# Reading an antibody interface with the toxin RelE

The starting design is an antibody Fv, made of a VH and a VL chain, that sits against the bacterial addiction module toxin RelE.

Target: MVRIFVQTLSYMKLLDEKNITGLQEMIEDIILKNPHAGDVIPGLGGLRKLRVADPNRKKGKRGGLRILYLDVPKRELIYLIYLYGKDESENISNDVKKRIFTLVKAIKGE

Starting design: VH: QVQLQQSGPELVRPGVSVKISCKGSGYNIKKHYMHWVKQSHAESLEWIGVISFFEDFINYNQKFKDKATMTVDISSSTAYLELARLTSEDSAIYYCARSPIYDAYFDYWGQGTLVTVSS VL: DIVMTQTPKFLLVSAGDKVTITCKASQSVNYQLTWYQQKPGQSPKLLIYYASRRAAGVPDRFTGSGYGTDFTFTISTVQAEDLAVYFCQQTFDIPMTFGGGTKVEIK

Predicted starting complex, target first:
Amino acid sequence: MVRIFVQTLSYMKLLDEKNITGLQEMIEDIILKNPHAGDVIPGLGGLRKLRVADPNRKKGKRGGLRILYLDVPKRELIYLIYLYGKDESENISNDVKKRIFTLVKAIKGE
Amino acid sequence: QVQLQQSGPELVRPGVSVKISCKGSGYNIKKHYMHWVKQSHAESLEWIGVISFFEDFINYNQKFKDKATMTVDISSSTAYLELARLTSEDSAIYYCARSPIYDAYFDYWGQGTLVTVSS
Amino acid sequence: DIVMTQTPKFLLVSAGDKVTITCKASQSVNYQLTWYQQKPGQSPKLLIYYASRRAAGVPDRFTGSGYGTDFTFTISTVQAEDLAVYFCQQTFDIPMTFGGGTKVEIK
Repeated sequence: MVRIFVQTLSYMKLLDEKNITGLQEMIEDIILKNPHAGDVIPGLGGLRKLRVADPNRKKGKRGGLRILYLDVPKRELIYLIYLYGKDESENISNDVKKRIFTLVKAIKGE
Repeated sequence: QVQLQQSGPELVRPGVSVKISCKGSGYNIKKHYMHWVKQSHAESLEWIGVISFFEDFINYNQKFKDKATMTVDISSSTAYLELARLTSEDSAIYYCARSPIYDAYFDYWGQGTLVTVSS
Repeated sequence: DIVMTQTPKFLLVSAGDKVTITCKASQSVNYQLTWYQQKPGQSPKLLIYYASRRAAGVPDRFTGSGYGTDFTFTISTVQAEDLAVYFCQQTFDIPMTFGGGTKVEIK
């Protein structure tokens, strides 16, 4: 299976803010082995949410990370769209959903 | 017919500020980001930053954080770059360039605005 | 910042020659590597994105390849109109950085 990963500017900014060594490689490995590893988020055009452990998690810290991504198999692309911590929210806000949906529609040419 | 039309050349003295404009037409500005790029000479391109017309998204190259201010006017589809306290090192051609909101490659560029700082 | 080292700085070639330009990143940028062409007196023009994907309207003689840190841009049969400076740019991490450019001249 062939896929190219593309970090959107929103994801890139969020990834930089987390400053977690090795995180990107881990995420790509999981998704490349199974592009359907993340659960589809209803109403967001096929966007998936992947739950991963924080590789730099300090002892005693709770939480993991959530990766929002879109698999576009016809173009052999996987877009990495959003990133947040479990302790920030289990679900994303409606305002963030609207912004992400605009991005998903742009990716799909809608 | 995507078009990015920049304001004309600027000849200014050291210490003043300039504000460069970039008007976009022929495309949906809600599906694109605007970037600014400095070209000091033929083989020197530097990314200044990115700004959105429709969401609260802005990011600067740290090198330009205290030099450059990016703003947008949605109603006129115009992006602005303001350069503060100009020195001879700021003499360059400044480009606006758009990217899709899902990528960071620049598929259209403005014609460039020459800024010349002279004593 | 990710440093993009572009070689060679200058090429003087004949029409019909193959041109090869390389771009090396100081750390992995995966596939987020872009190539631009800037003809004399013009703005840069997008040729290649995602390392190997040609932009709309770009002739087949322009190709790109690579992954990670090592990238190659090729003009298979150079034409007089290809006289330009060519730049790579990484778009993997902020700040997005450019290579130093390669000036291609046709004798």

Numbering runs sequentially along each chain. Binder residues are marked VH or VL, and all others belong to the target. Every structure and binding effect described here is a computational prediction, not a measurement.

VH Y33, V50, F57 and A104 gather with VL M96 around the target's helical L9. VH I101 and Y102 lie against another helix near A106, while VL covers the strand residues I4, V6, Q7 and L77. Each mutant is compared with the working design, the best one so far.

## CDR-L1, CDR-H1 and CDR-L2

With VL Y31N, does the binder become less sticky toward the target?

Result: Yes, it is predicted to be much less sticky. VL Y31, in CDR-L1, rests on the target's I4. The mutant has no reliable pose, so its contacts are unknown, but a small polar amide is probably a poor substitute for a ring covering a hydrophobic strand residue.

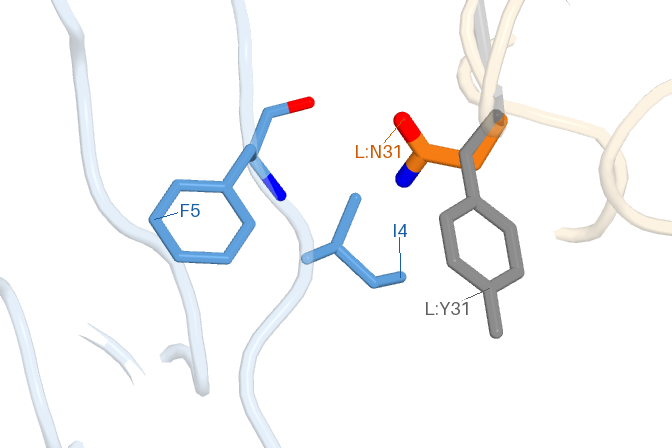
VL Y31N laid onto the earlier pose near target I4 and F5, with the old side chain gray, the new one orange and target residues blue. These views use one predicted model apiece and draw its polar contacts as dashes; the description keeps to bonds found in a majority of the models.

Does VH Y33H make this a weaker binder?

Result: No, predicted binding is about the same, and the replacement is not kept. Both rings meet the target's L9 from CDR-H1. Elsewhere, VH F54 gains contact with R99 and VH K31 loses contact with A106.

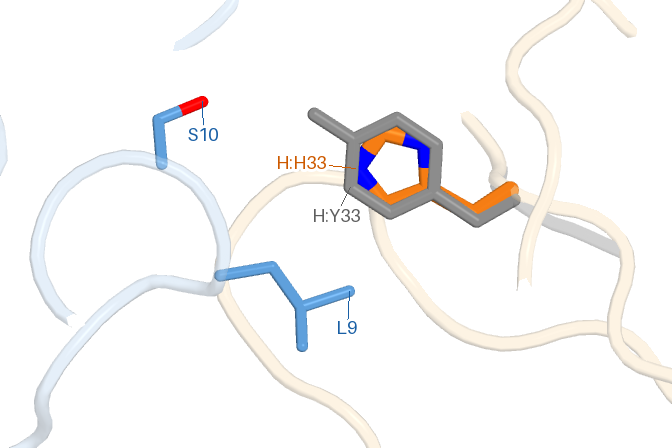
VH Y33H beside target L9 and S10.

Is VL N30D deleterious to binding?

Result: Yes, severely so in the prediction. VL N30, in CDR-L1, hydrogen-bonds to the target's E28, and the mutant cannot be placed with confidence. Aspartate likely fails because it trades a hydrogen-bond donor for a negative charge facing another acid.

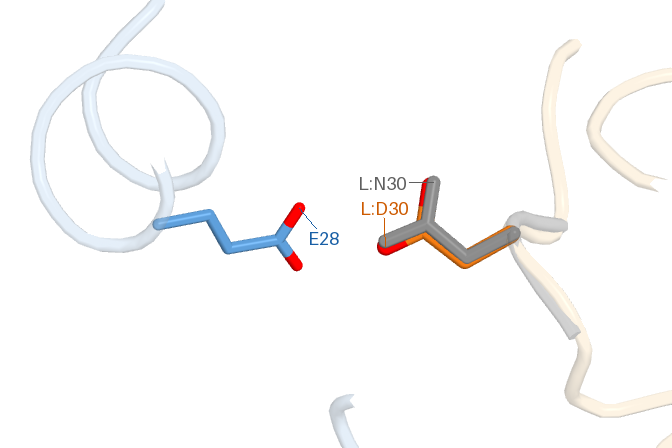
VL N30D laid onto the earlier pose near target E28.

Is the VH K31L mutant predicted to bind more strongly?

Result: Yes, it is, and it becomes the working design. The CDR-H1 lysine lies against the target's A106, whereas leucine only grazes T102 and A106. These contacts do not explain the gain.

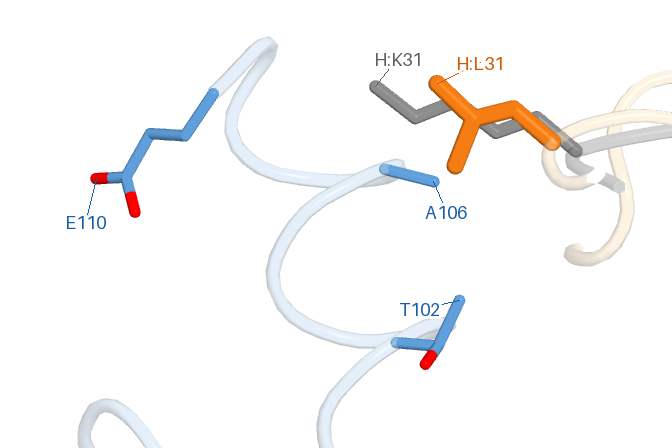
VH K31L near target T102, A106 and E110.

Is VL R53D worth making?

Result: Probably not, as predicted binding falls steeply. From CDR-L2, the arginine hydrogen-bonds to the backbone of the target's R75 and leans on L77. The mutant yields no dependable pose. Aspartate is short, cannot donate that bond and may be repelled by the target's E76.

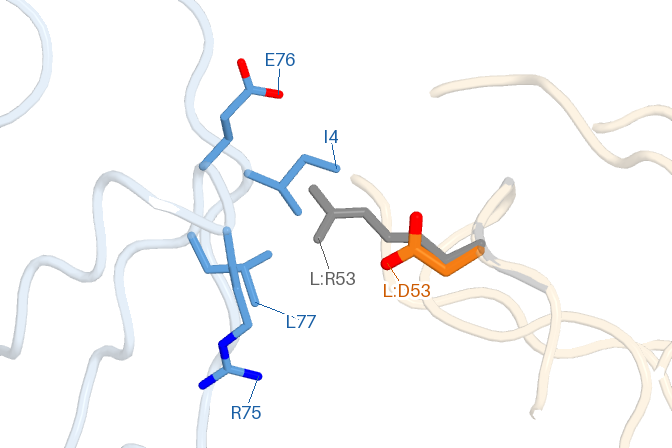
VL R53D laid onto the earlier pose near target I4, R75, E76 and L77.

## VH position 33 and the target's L9

Would VH Y33W give a stronger or weaker binder?

Result: Far weaker, by prediction. Tyrosine sits against the target's L9, but with tryptophan the pose is uncertain. The double ring may be too bulky among the other side chains surrounding L9.

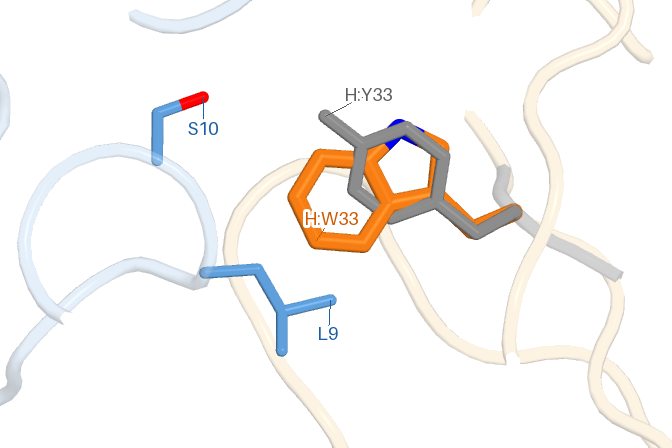
VH Y33W laid onto the earlier pose near target L9 and S10.

With VH K31L now present, does VH Y33H make the binder less sticky?

Result: No, it is predicted to be stickier, and the replacement joins the working design. Histidine still meets the target's L9, while CDR-H2 makes new contacts: VH F54 with T102, VH F57 with K13, and VH E55 with S10 through a hydrogen bond. VH E55 no longer lies against R99, VH I101 leaves T102, and VL Q32 leaves V6.

The smaller ring may let CDR-H2 settle differently. Since the same replacement was neutral before VH K31L, its value appears to depend on the surrounding sequence.

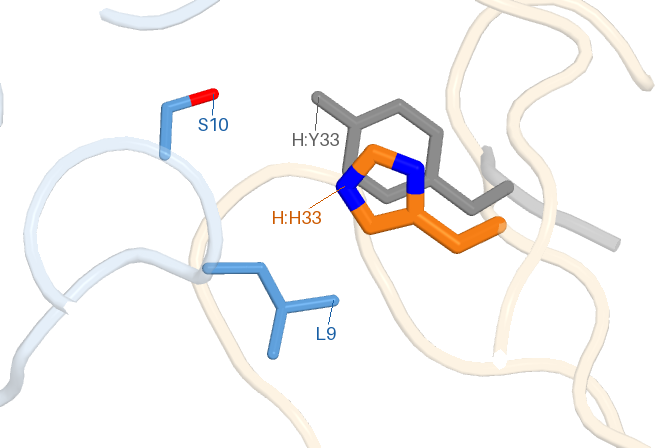
VH Y33H beside target L9 and S10.

Does VH H33N make this a weaker binder?

Result: Yes, far weaker in the prediction. Asparagine only brushes the target's L9. VL M96 shifts from L9 to M12 and VH Y102 loses L103, although VH E55 again lies against R99. Polarity alone apparently cannot replace the histidine ring.

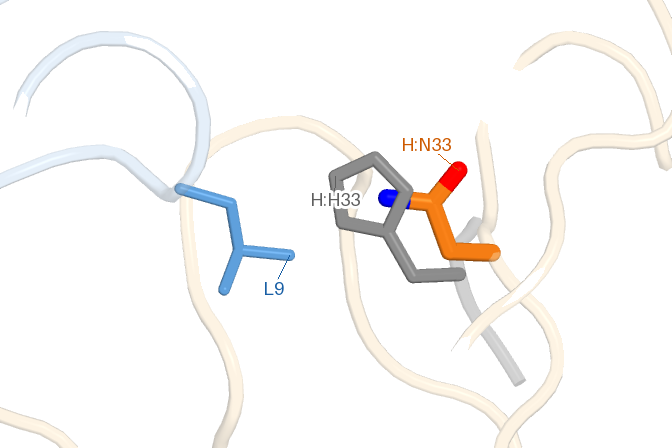
VH H33N beside target L9.

## CDR-L2 and CDR-L3

Is VL R53K deleterious to binding?

Result: Yes, it is predicted to be deleterious. Lysine loses the hydrogen bond to the backbone of the target's R75 and only skims I4, R75 and L77. Together with the aspartate mutant, this suggests that positive charge is not enough and that arginine's reach and hydrogen-bonding head matter.

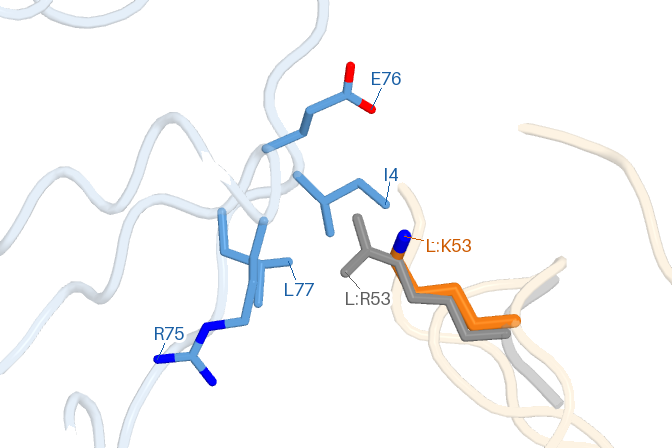
VL R53K near target I4, R75, E76 and L77.

Is the VL F92R mutant predicted to bind more strongly?

Result: Yes, it is, and the replacement is carried forward. The CDR-L3 phenylalanine hydrogen-bonds to the target's Q7 through its own backbone. Arginine instead lies along Q24 and forms a salt bridge with E28, so the gain plausibly comes from matching this acidic helix face. Elsewhere, the backbone of VH I58 gains a hydrogen bond to K13, and VH A104 eases away from L9.

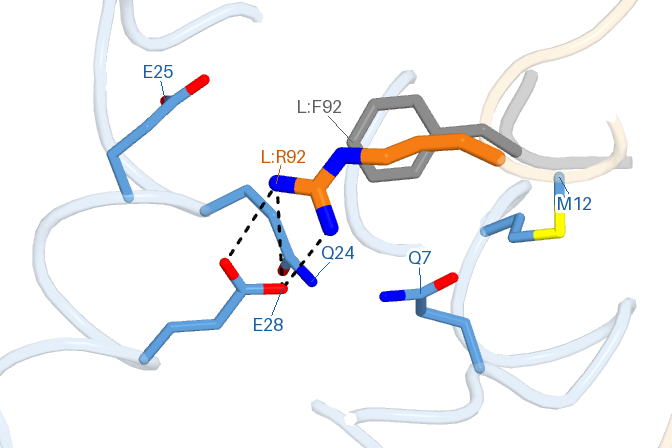
VL F92R near target Q7, M12, Q24, E25 and E28.

Is VL D93T worth making?

Result: Not for binding, where little change is expected, and it is not kept. Both side chains make only glancing contact with the target's M12 from CDR-L3. VL R92 adds a salt bridge to E25, without a clear benefit.

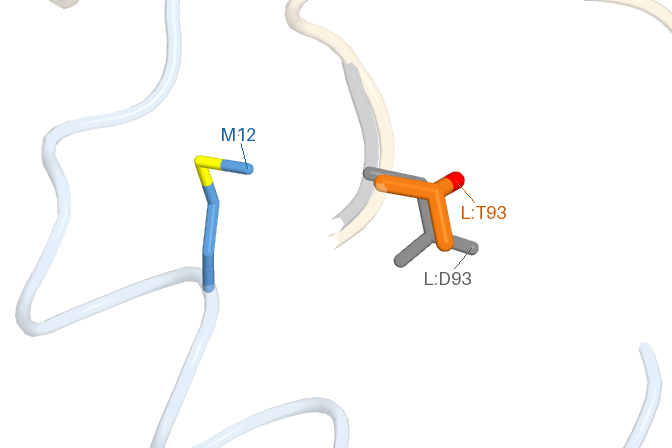
VL D93T beside target M12.

## The VH loops and the target's helices

Would VH I58Q give a stronger or weaker binder?

Result: Neither, as predicted binding is comparable, and isoleucine stays. The backbone hydrogen bond from this CDR-H2 position to the target's K13 gives way to a faint contact. VH E55 loses its bond to S10, while VH D103 gains contact with V6. This side chain seems to contribute little.

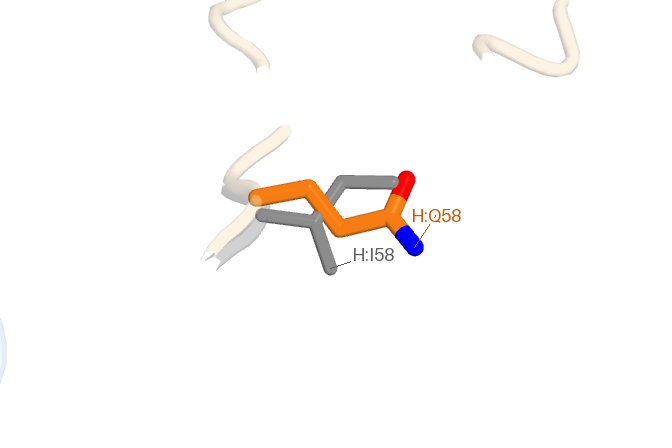
VH I58Q, with no target residue close enough to be drawn.

With VH F54D, does the binder become less sticky?

Result: Yes, much less sticky in the prediction. The CDR-H2 phenylalanine rests against the target's R99 and T102, whereas aspartate holds no lasting contact. VH D56 gains a salt bridge to R99, but the hydrogen bonds from VH E55 to S10 and VL Q32 to Q7 disappear, as does the contact of VL Y50 with I4. The new charge pair apparently cannot make up for these losses.

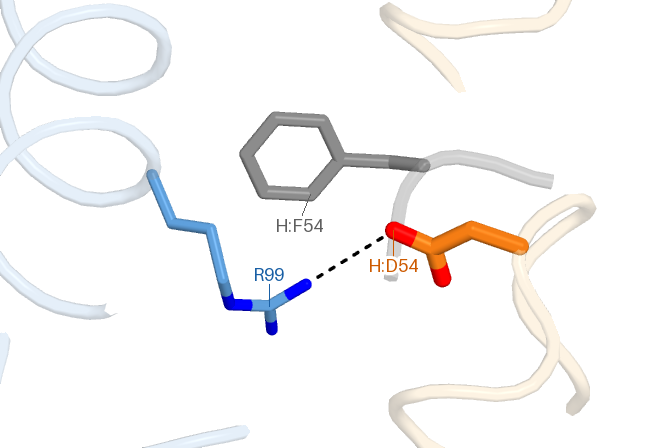
VH F54D near target R99, with the old binder laid onto the new pose.

Does VH H33L make this a weaker binder?

Result: Yes, it is predicted to be far weaker. Leucine still presses against the target's L9, and VH A104 joins it, though VH E55 loses its bond to S10. These contacts do not readily explain so large a fall. Across the replacements at this position, a flat single ring seems to matter more than hydrophobicity.

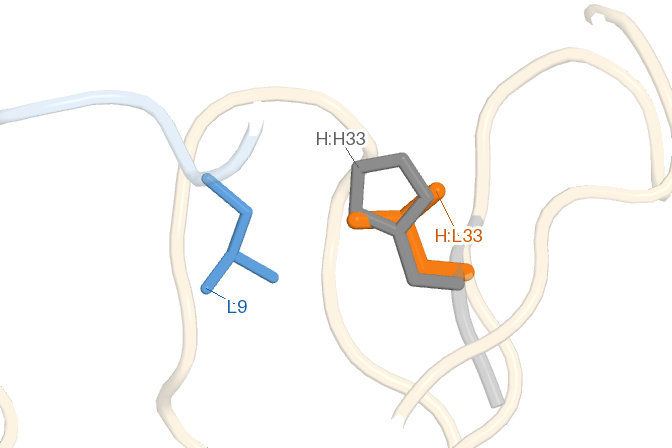
VH H33L beside target L9.

Is VH I101V deleterious to binding?

Result: Yes, computed binding declines. From CDR-H3, isoleucine spans the target's L103 and A106, while valine reaches only L103. Removing a single carbon probably leaves this hydrophobic patch less well covered.

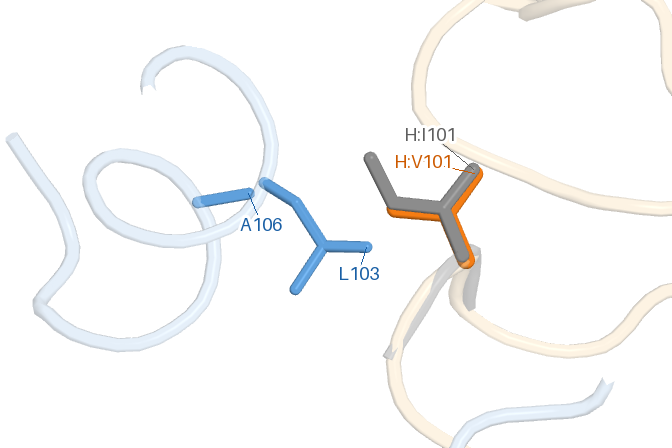
VH I101V beside target L103 and A106.

Is the VH F54H mutant predicted to bind more strongly?

Result: No, it is predicted to bind more weakly. Histidine does not sustain phenylalanine's contacts with the target's R99 and T102, and VH E55 loses its bond to S10. VH A104 gains L9, VL M96 gains M12 and VL R92 pairs with E25, but these do not compensate. Histidine costs less than aspartate, consistent with a preference for a broad, nonpolar ring.

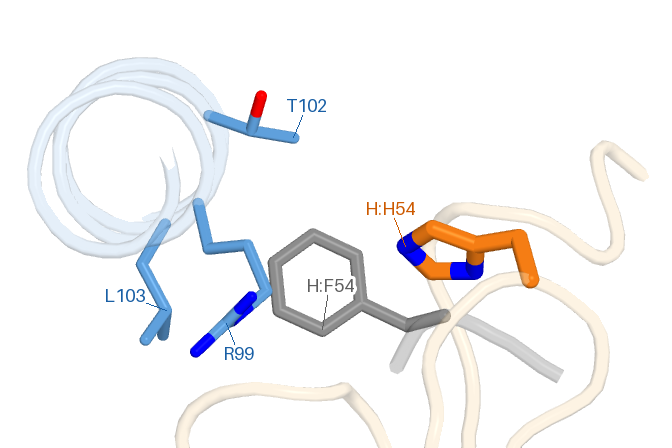
VH F54H near target R99, T102 and L103.

Is VH A104V worth making?

Result: Not for binding, which is expected to stay about level, so alanine remains. Valine turns a light CDR-H3 contact with the target's L9 into a firm one, but VL M96 loses L9. VL Q32 switches its hydrogen bond from Q7 to the backbone of F5, and VL R92 pairs with E25. The extra bulk seems to redistribute contacts more than improve them.

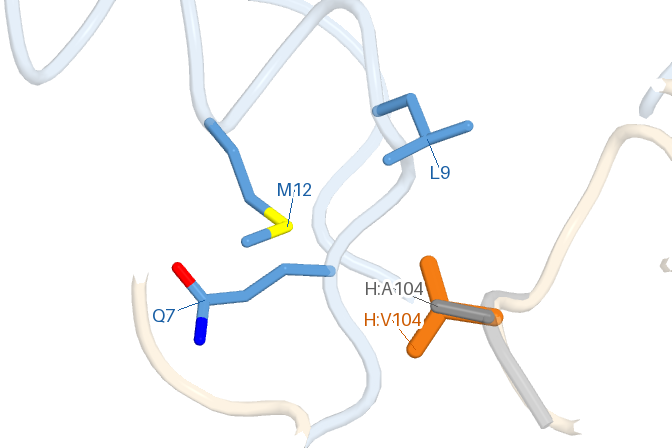
VH A104V near target Q7, L9 and M12.

Would VH F57H give a stronger or weaker binder?

Result: Weaker, by prediction. From CDR-H2, phenylalanine covers the target's L9, S10 and K13, whereas histidine only grazes S10 and K13. VH I58 loses its backbone bond to K13, and VL M96 moves from L9 to M12. The smaller, more polar ring probably covers this helix less well.

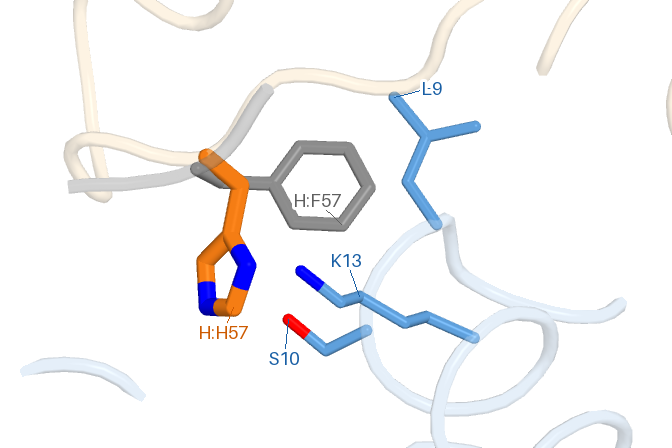
VH F57H near target L9, S10 and K13.

## The whole interface

The best design combines VH K31L, VH Y33H and VL F92R. Its interface is modelled with confidence, and it is predicted to bind far better than the starting design.

Final design: VH: QVQLQQSGPELVRPGVSVKISCKGSGYNIKLHHMHWVKQSHAESLEWIGVISFFEDFINYNQKFKDKATMTVDISSSTAYLELARLTSEDSAIYYCARSPIYDAYFDYWGQGTLVTVSS VL: DIVMTQTPKFLLVSAGDKVTITCKASQSVNYQLTWYQQKPGQSPKLLIYYASRRAAGVPDRFTGSGYGTDFTFTISTVQAEDLAVYFCQQTRDIPMTFGGGTKVEIK

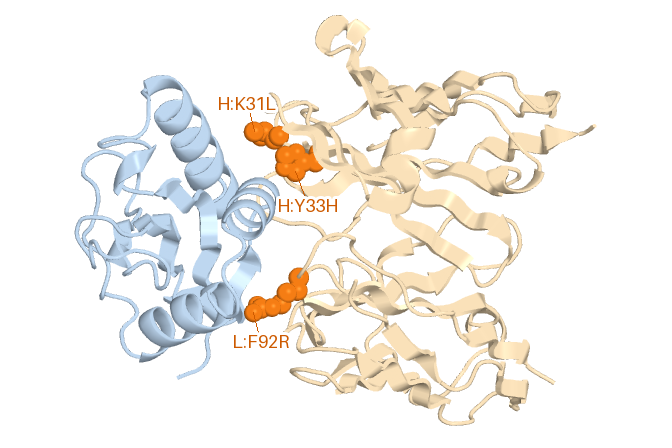
The final complex, with the target pale blue, the binder pale orange and the side chains that differ from the start as orange spheres.

Around the target's L9, the predictions favor histidine at VH 33 and phenylalanine at VH 57, with VH V50 and VL M96 alongside. Along the helix from R99 to I107, they favor nonpolar coverage from VH F54 and the full length of VH I101, next to the untested VH Y102. Leucine is preferred to lysine at VH 31, for reasons that remain unclear.

On the target's strands, the predictions favor the ring of VL Y31 over I4 and the reach of VL R53 to the R75 backbone. At E28, they favor a neutral hydrogen-bond donor at VL 30 and an arginine at VL 92. VH 58, VH 104 and VL 93 each tolerate the replacement tried.

The predictions argue against aspartate at VL 30, VL 53 or VH 54, and against lysine at VL 53. They also disfavor smaller, more polar side chains at VL 31, VH 54 and VH 57, a shorter one at VH 101, and either a bulkier ring or no ring at VH 33.